The site on the maize LRR receptor-like serine/threonine-protein kinase HSL2 poses a problem of mixed chemistry. Its loops present the large indole of W79 and the aliphatic I81 and L86 alongside the charged R85, with D101 and R180 on strands. A binder must cover nonpolar surface without leaving polar groups buried and unpaired.

The structures and every effect on binding described here are computational predictions, not experimental measurements.

Target: MTPFVVDLGFGEESILQGLTEANIVGRGGSGRVYRVTFTNRLNGAAGAVAVKQIRTAGKLDGKLEREFESEAGILSNVWHINIVRLLCCLSNTEAKLLVYDYMDNGSLDKWLHGDALAAGGHPIVARARSARRAPLDWPTRLKVVVDAAQGLCYMHHICVPPIVHRDVKTSNILLDSVFRAKVADFGLARMLAQAGAP

Starting nanobody: QVQLQESGGGLVQAGGSLRLSCAASGNLFSYYGAGWYRQAPGKEREFVAGIRRDKGNYADSVKGRFTISRDNAKNTVYLQMNSLKPEDTAVYYCAAQRITTPDDYWGQGTQVTVSS

Modelled complex:
Amino acid sequence: MTPFVVDLGFGEESILQGLTEANIVGRGGSGRVYRVTFTNRLNGAAGAVAVKQIRTAGKLDGKLEREFESEAGILSNVWHINIVRLLCCLSNTEAKLLVYDYMDNGSLDKWLHGDALAAGGHPIVARARSARRAPLDWPTRLKVVVDAAQGLCYMHHICVPPIVHRDVKTSNILLDSVFRAKVADFGLARMLAQAGAP
Amino acid sequence: QVQLQESGGGLVQAGGSLRLSCAASGNLFSYYGAGWYRQAPGKEREFVAGIRRDKGNYADSVKGRFTISRDNAKNTVYLQMNSLKPEDTAVYYCAAQRITTPDDYWGQGTQVTVSS
Repeated sequence: MTPFVVDLGFGEESILQGLTEANIVGRGGSGRVYRVTFTNRLNGAAGAVAVKQIRTAGKLDGKLEREFESEAGILSNVWHINIVRLLCCLSNTEAKLLVYDYMDNGSLDKWLHGDALAAGGHPIVARARSARRAPLDWPTRLKVVVDAAQGLCYMHHICVPPIVHRDVKTSNILLDSVFRAKVADFGLARMLAQAGAP
Repeated sequence: QVQLQESGGGLVQAGGSLRLSCAASGNLFSYYGAGWYRQAPGKEREFVAGIRRDKGNYADSVKGRFTISRDNAKNTVYLQMNSLKPEDTAVYYCAAQRITTPDDYWGQGTQVTVSS
């Protein structure tokens, strides 16, 4: 429980109902990521969250459990405009869920590779597709890099103890609806005990 | 519409104290996180302090002198600034994020001037 957060505007039932195959937007070694939509009770607007389901069954449960607790512990106590928000955690005996803002423009790597079709595609179709989803222009690319650096600087230099992400890559830089960048995916992050000493 | 209103700025002698307040307006009383940024003339806006789940984080330049806190009943965030120095002179901005959206909300700023 946080002193700022009294009501998320959505409930556990809305999240659990959204954990369907149709809503899967990502898969990885630690589990699945879902895009879950809802009507927010606080403002009546359509909303979306990213739900990361971490599996805890079997002999690997200890490692994945520690990654879940590490990510939740790290993100529950920080706030920065360039760090993805962890909204809540839910857990049961079979899986643990991490619930984040859904980033409308996805990951940075999607935009750096552009919309290029397979090399054998028709040039006009490929160019039209590139024009509709144009690569980020230089000012936006610079802003995104500065945003990501600000988030990492906050983690490394402001947080006590300092936090090292350990998995910085373009797929872990997410973009919101106005192309502000936020650093994501703290499952491998580490807090440095030495930096906590004055 | 969410609006943030800062208050409590002013002129103070070096070594003095001020308490800044940031009150939210409208129907939204819950924020995910909130904090303070400042901008001195000719400089970039910089992070000062932020609060999340009763935990404060501080820039090195203010650590030990500034304390961030909140009053949930009043939907207000405070920045207690002690042992003020001339280099703390800046416009201080409140910033916050609503739970329901990743959008950032900013106040209009309040001037803090620390004279030597």

Numbering runs sequentially along each chain and follows no antibody scheme. Each variant alters the nanobody and is compared with the running best, initially the starting design.

## G33V and I99L

Combining G33V in CDR1 with I99L in CDR3 is expected to hurt binding. Beforehand, the binder's G33 grazes target W79, while its I99 rests against target V5 and L8 and makes a backbone hydrogen bond to target R85. The variant cannot be placed reliably; either added bulk or altered branching could be responsible.

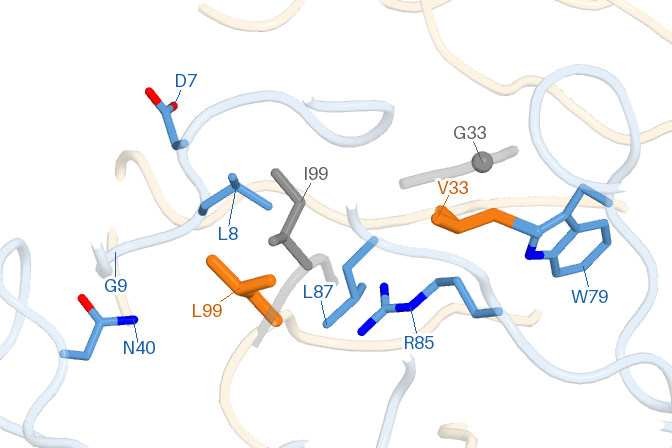
G33V and I99L near target L8, W79 and R85, with old side chains gray, new ones orange and target residues blue. The close-ups each come from a single predicted structure, whose polar contacts are dashed; the text goes by what most predictions agree on, which may be fewer bonds.

## Y31R and G33A

Y31R with G33A, both in CDR1, comes out far behind in the prediction. The binder's Y31 has no consistent contact to lose, and no dependable binding mode emerges. Even a methyl at position 33 may crowd target W79, although the new charge could also matter.

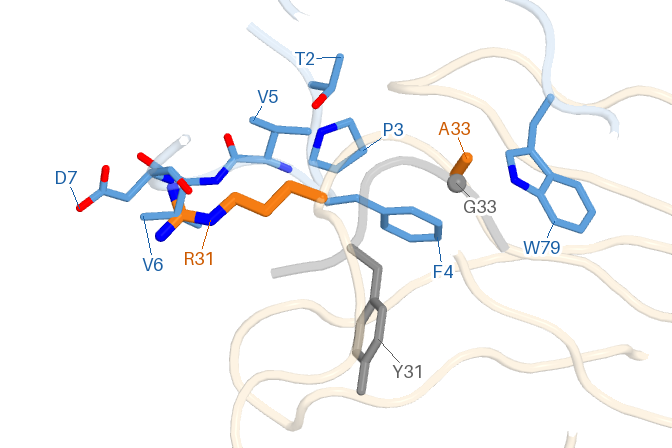
Y31R and G33A, overlaid on the earlier pose, near target F4, V5 and W79.

## Y32W and Y58Q

The prediction puts Y32W in CDR1 with Y58Q in CDR2 ahead, making this the running best. Like the tyrosine, binder W32 lies against target W79, R85, L86 and L87, though it gives up a hydrogen bond to the L86 backbone. The broader ring plausibly covers this largely nonpolar patch better. Binder position 58 only skims target I158 before and after, but its contribution cannot be separated.

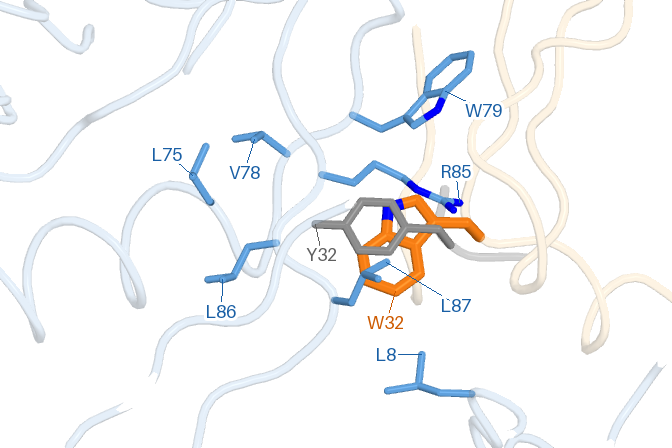
Y32W beside target W79, R85, L86 and L87.

## G33Y, G50R and N57A

Together, G33Y and the CDR2 changes G50R and N57A are expected to hurt greatly, and the binding orientation becomes uncertain. Both binder glycines sit at the edge of target W79, where large side chains may not fit. Alanine also shortens binder N57, which had been touching target I158.

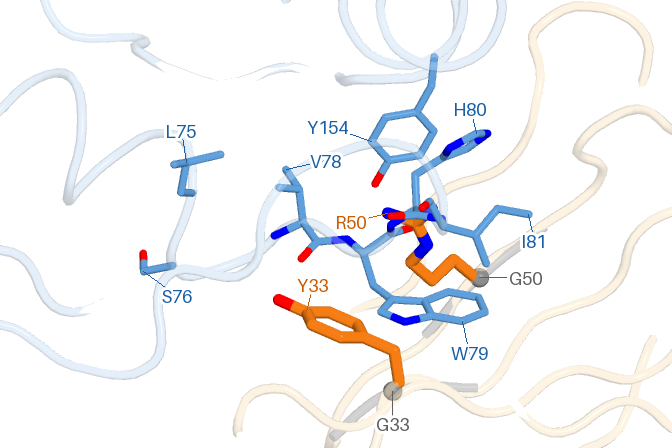
G33Y and G50R, overlaid on the earlier pose, around target V78, W79 and H80.

## F29L, A95S and P102W

A variant carrying F29L in CDR1 with A95S and P102W in CDR3 falls far behind in the prediction, with no trustworthy pose. Of the original binder residues, F29 makes no regular contact, A95 brushes target W79 and P102 leans on target D101. Proline restricts the backbone, so its loss may unsettle CDR3.

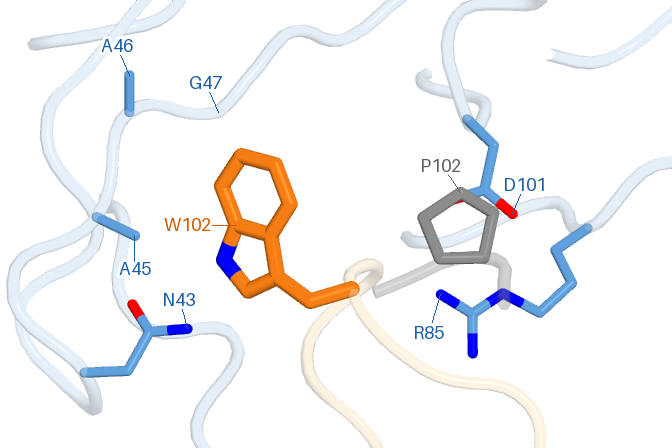
P102W, overlaid on the earlier pose, near target N43, R85 and D101.

## F29D, A34V and R53L

F29D and A34V in CDR1, with R53L in CDR2, are expected to help, and the running best now includes them. Binder position 29 stays off the target, V34 scarcely reaches target W79, and L53 loses the arginine's hydrogen bonds to target S76 and N77. Elsewhere, binder Q97 regains contact with target W79 and binder T100 gains a hydrogen bond to target N43, while other contacts lapse. These shifts do not clearly explain the gain.

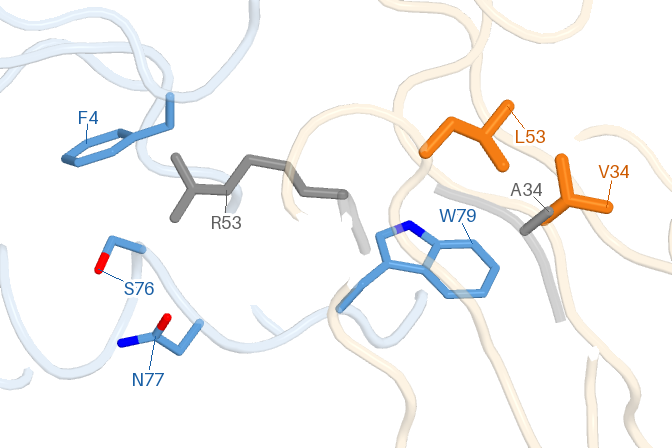
R53L and A34V near target S76, N77 and W79.

## D54M and P102Y

Predicted binding suffers badly with D54M in CDR2 and P102Y in CDR3, and the model finds no convincing placement. Binder D54 has no stable contact at this stage. Suspicion therefore falls on again replacing the proline beside target D101 with a bulky aromatic residue.

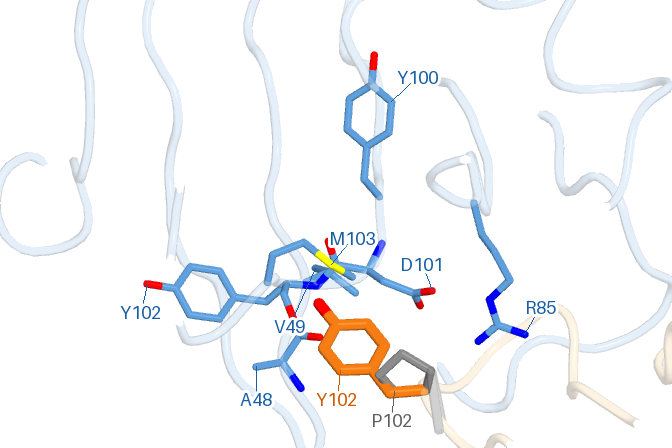
P102Y, overlaid on the earlier pose, near target R85, Y100 and D101.

## W32Y and V34A

Reverting CDR1 through W32Y and V34A comes out behind in the prediction. Binder Y32 recovers the hydrogen bond to the target's L86 backbone but no longer presses against that residue, while position 34 remains marginal to target W79. Binder T100 loses its bond to target N43. Nonpolar coverage may be worth more here than the recovered bond, though valine could also support the loop.

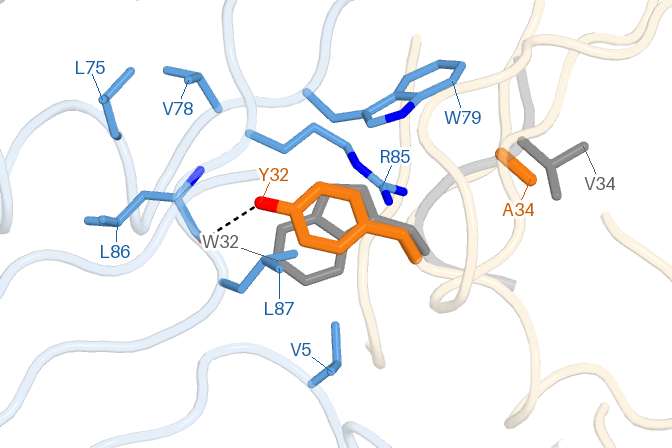
W32Y and V34A near target W79, L86 and L87.

## A95S, I99V and T101I

Three CDR3 changes, A95S, I99V and T101I, are expected to hurt substantially. Binder V99 still meets target V5 and L8, and S95 only glances off target W79 and I81. Binder I101 loses the threonine's backbone hydrogen bond to target R85, although V99 gains one. The loop may sit less favorably, or the serine hydroxyl may suit its nonpolar neighbors poorly.

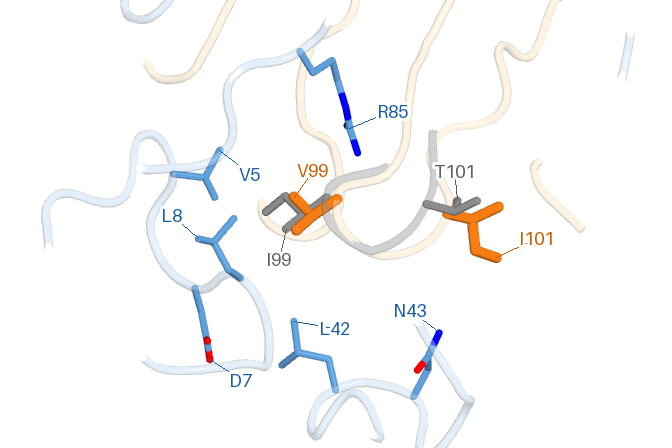
I99V and T101I near target V5, L8, N43 and R85.

## G33K and I51V

With G33K and the CDR2 change I51V, the design lands far behind in the prediction and lacks a credible pose. Binder I51 makes no lasting target contact. The likelier difficulty is a long, charged lysine replacing glycine next to target W79.

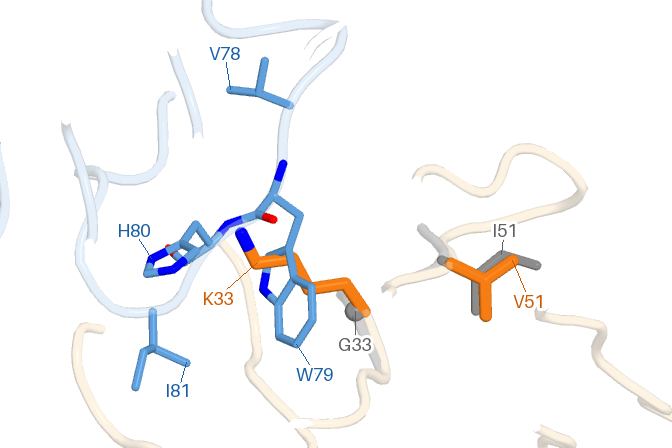
G33K and I51V, overlaid on the earlier pose, near target V78, W79 and H80.

## I99L, T101A and D104T

The CDR3 combination I99L, T101A and D104T is expected to hurt severely, leaving the complex unresolved. In the running best, these binder positions supply, respectively, contact with target V5 and L8, a backbone bond to target R85, and a salt bridge to target R180. Neutral threonine cannot replace that charge pair, though any of the changes could contribute.

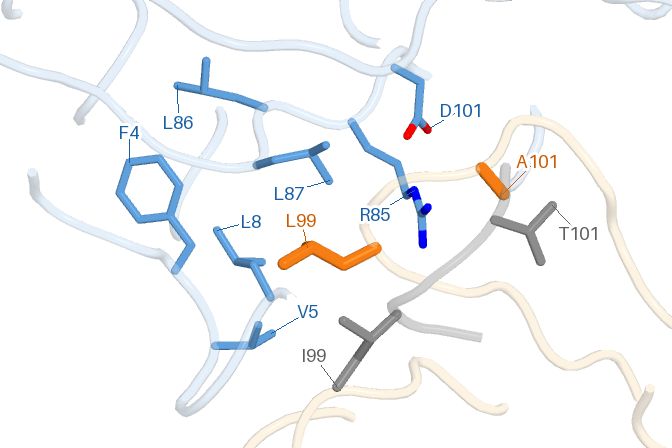
I99L and T101A, overlaid on the earlier pose, near target V5, L8 and R85.

## K55I, T100I and D104Y

K55I in CDR2, joined by T100I and D104Y in CDR3, trails by a wide margin in the prediction, without a reliable pose. Binder K55 has no persistent contact here, but the other changes remove the hydroxyl of a residue bonded to target N43 and the carboxylate paired with target R180. Greater hydrophobicity seems a poor substitute for those polar partners.

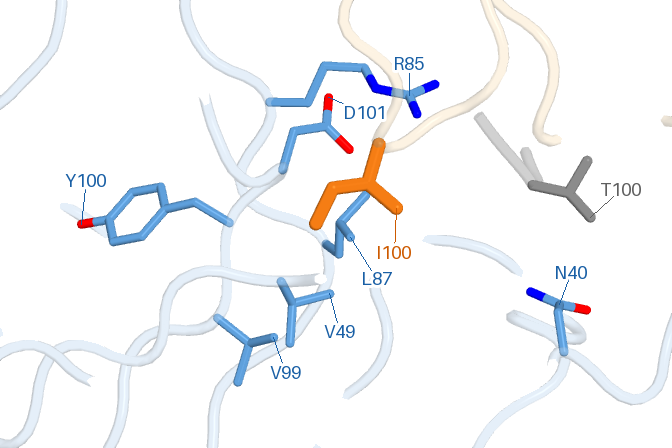
T100I, overlaid on the earlier pose, near target N40, R85 and L87.

## W32D and N57H

Introducing W32D and N57H is expected to hurt considerably, and no well-defined complex results. Binder N57 only brushes target N77, whereas binder W32 spans target V5, W79, R85, L86 and L87. Aspartate might pair with the arginine, but would probably leave the nonpolar surface uncovered.

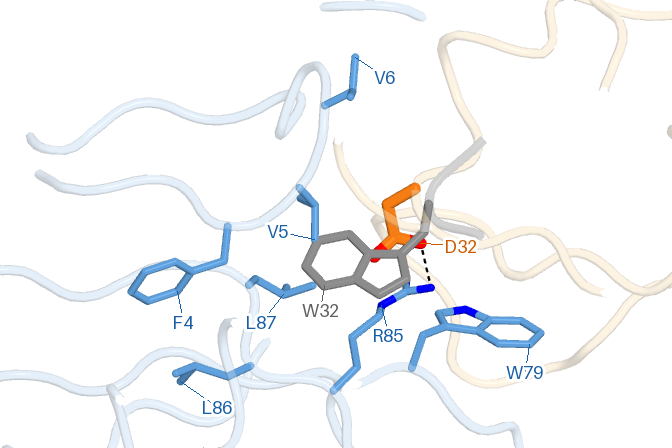
W32D near target W79, R85, L86 and L87.

## A59F and A95M

A59F in CDR2 with A95M in CDR3 comes out ahead in the prediction and becomes the running best. Both alanines had hardly reached the target. Binder F59 now lies against target N77 and V78, and binder M95 against target W79. The larger nonpolar side chains appear to fill spare room around this target loop, though their separate effects are unknown.

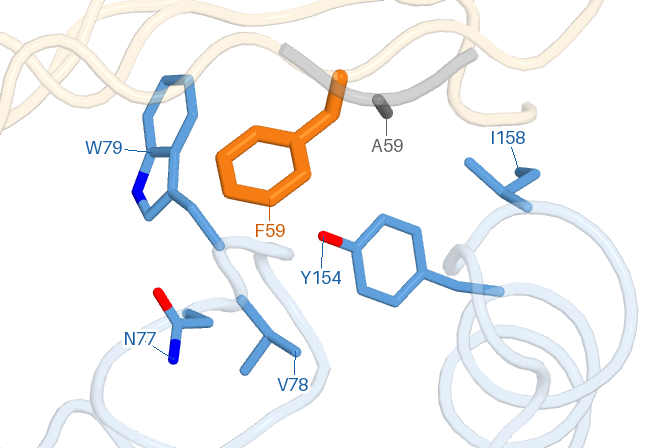
A59F near target N77, V78 and W79.

## G33F and T101Q

The pair G33F and T101Q is expected to hurt markedly. Binder F33 does engage target W79, and Q101 keeps the backbone bond to target R85. However, the binder's framework loses contacts, from Y37 to target H80 and I81 and from E44 to target V146. The added ring may gain its contact by displacing the nanobody.

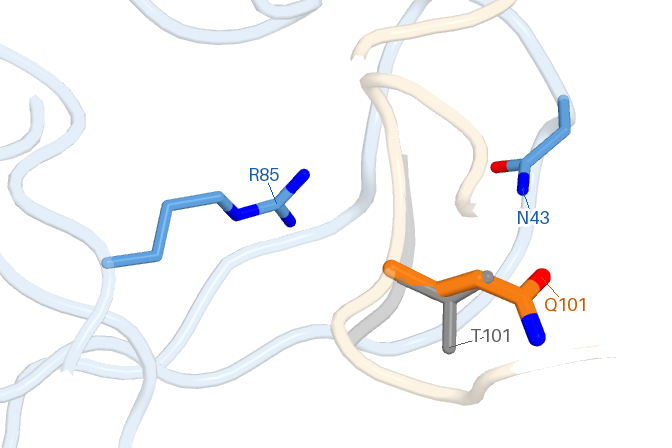
T101Q near target N43 and R85.

## V34A and D104T

The prediction places V34A with D104T far behind. Binder T104 still touches target I81 but loses the salt bridge to target R180, a plausible cause. Although position 34 remains peripheral to target W79, binder W32 also slips from target L87 and binder Y37 from target H80, so the charge may not be the whole explanation.

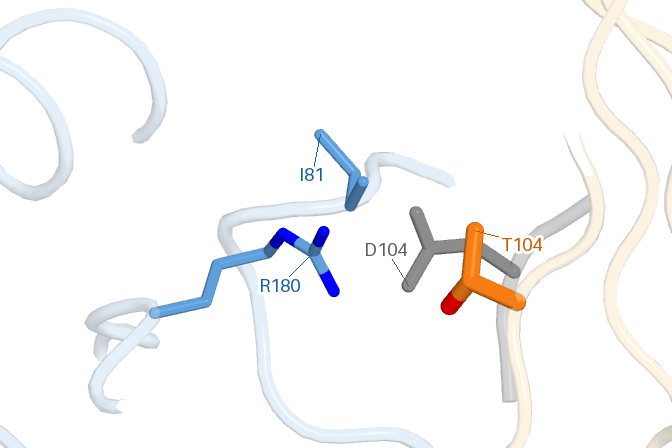
D104T beside target I81 and R180.

## W32S and D54N

W32S together with D54N is expected to hurt a great deal. Binder S32 hydrogen-bonds to target R85 and touches target V5, but abandons target W79, L86 and L87. Binder N54 retains contact with target V6 and adds a bond to the target's F4 backbone. These new polar links apparently fail to repay the lost aromatic coverage.

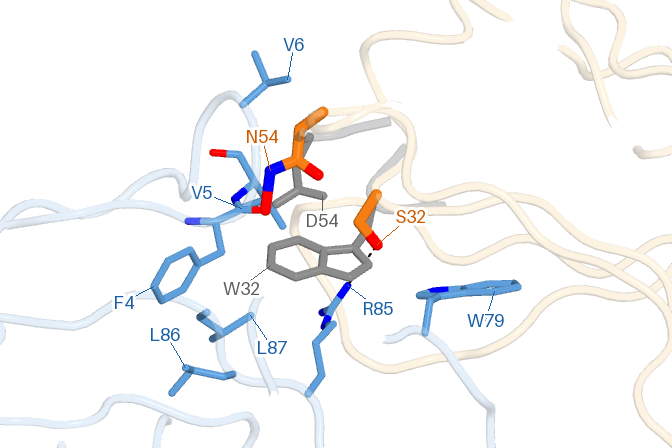
W32S and D54N near target F4, V6, W79 and R85.

## The design and its site

The best design overall carries F29D, Y32W, A34V, R53L, Y58Q, A59F and A95M. It comes out far ahead of the start in the prediction, with a confidently modelled interface.

Final nanobody: QVQLQESGGGLVQAGGSLRLSCAASGNLDSYWGVGWYRQAPGKEREFVAGIRLDKGNQFDSVKGRFTISRDNAKNTVYLQMNSLKPEDTAVYYCMAQRITTPDDYWGQGTQVTVSS

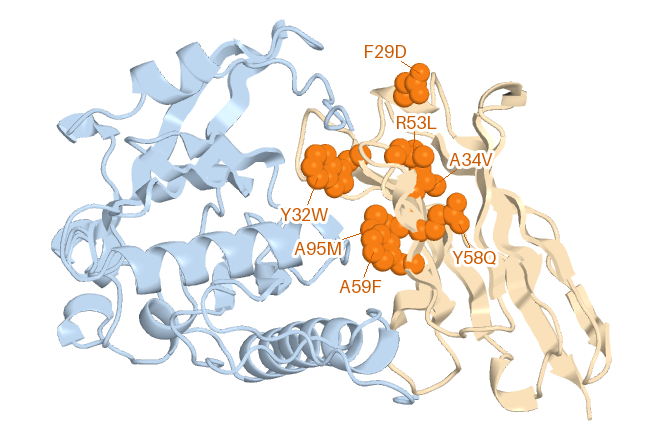
The final complex, with the target pale blue, the binder pale orange and side chains that differ from the start as orange spheres.

The predictions favor surrounding target W79 with fitted, largely nonpolar side chains: tryptophan at binder position 32, reaching target L86 and L87, methionine at 95, and phenylalanine at 59 against neighboring V78. The binder's framework extends this surface, with Y37 and W106 on target I81 and F47 on target H80, Y154 and I158.

Around that core, they favor keeping polar partners. Binder D104 pairs with target R180, the backbone of binder R98 and T101 bonds to target R85, and binder R52, K55 and N57 bond to the target stretch from L75 to V78. Binder I99 and T100 are best retained as well, against target L8 and N43 respectively.

The predictions argue against any side chain at binder position 33, small polar residues at 32, aromatic replacements for P102 and loss of the charge at 104. Because changes were always tested in combination, these preferences remain inferences from recurring patterns.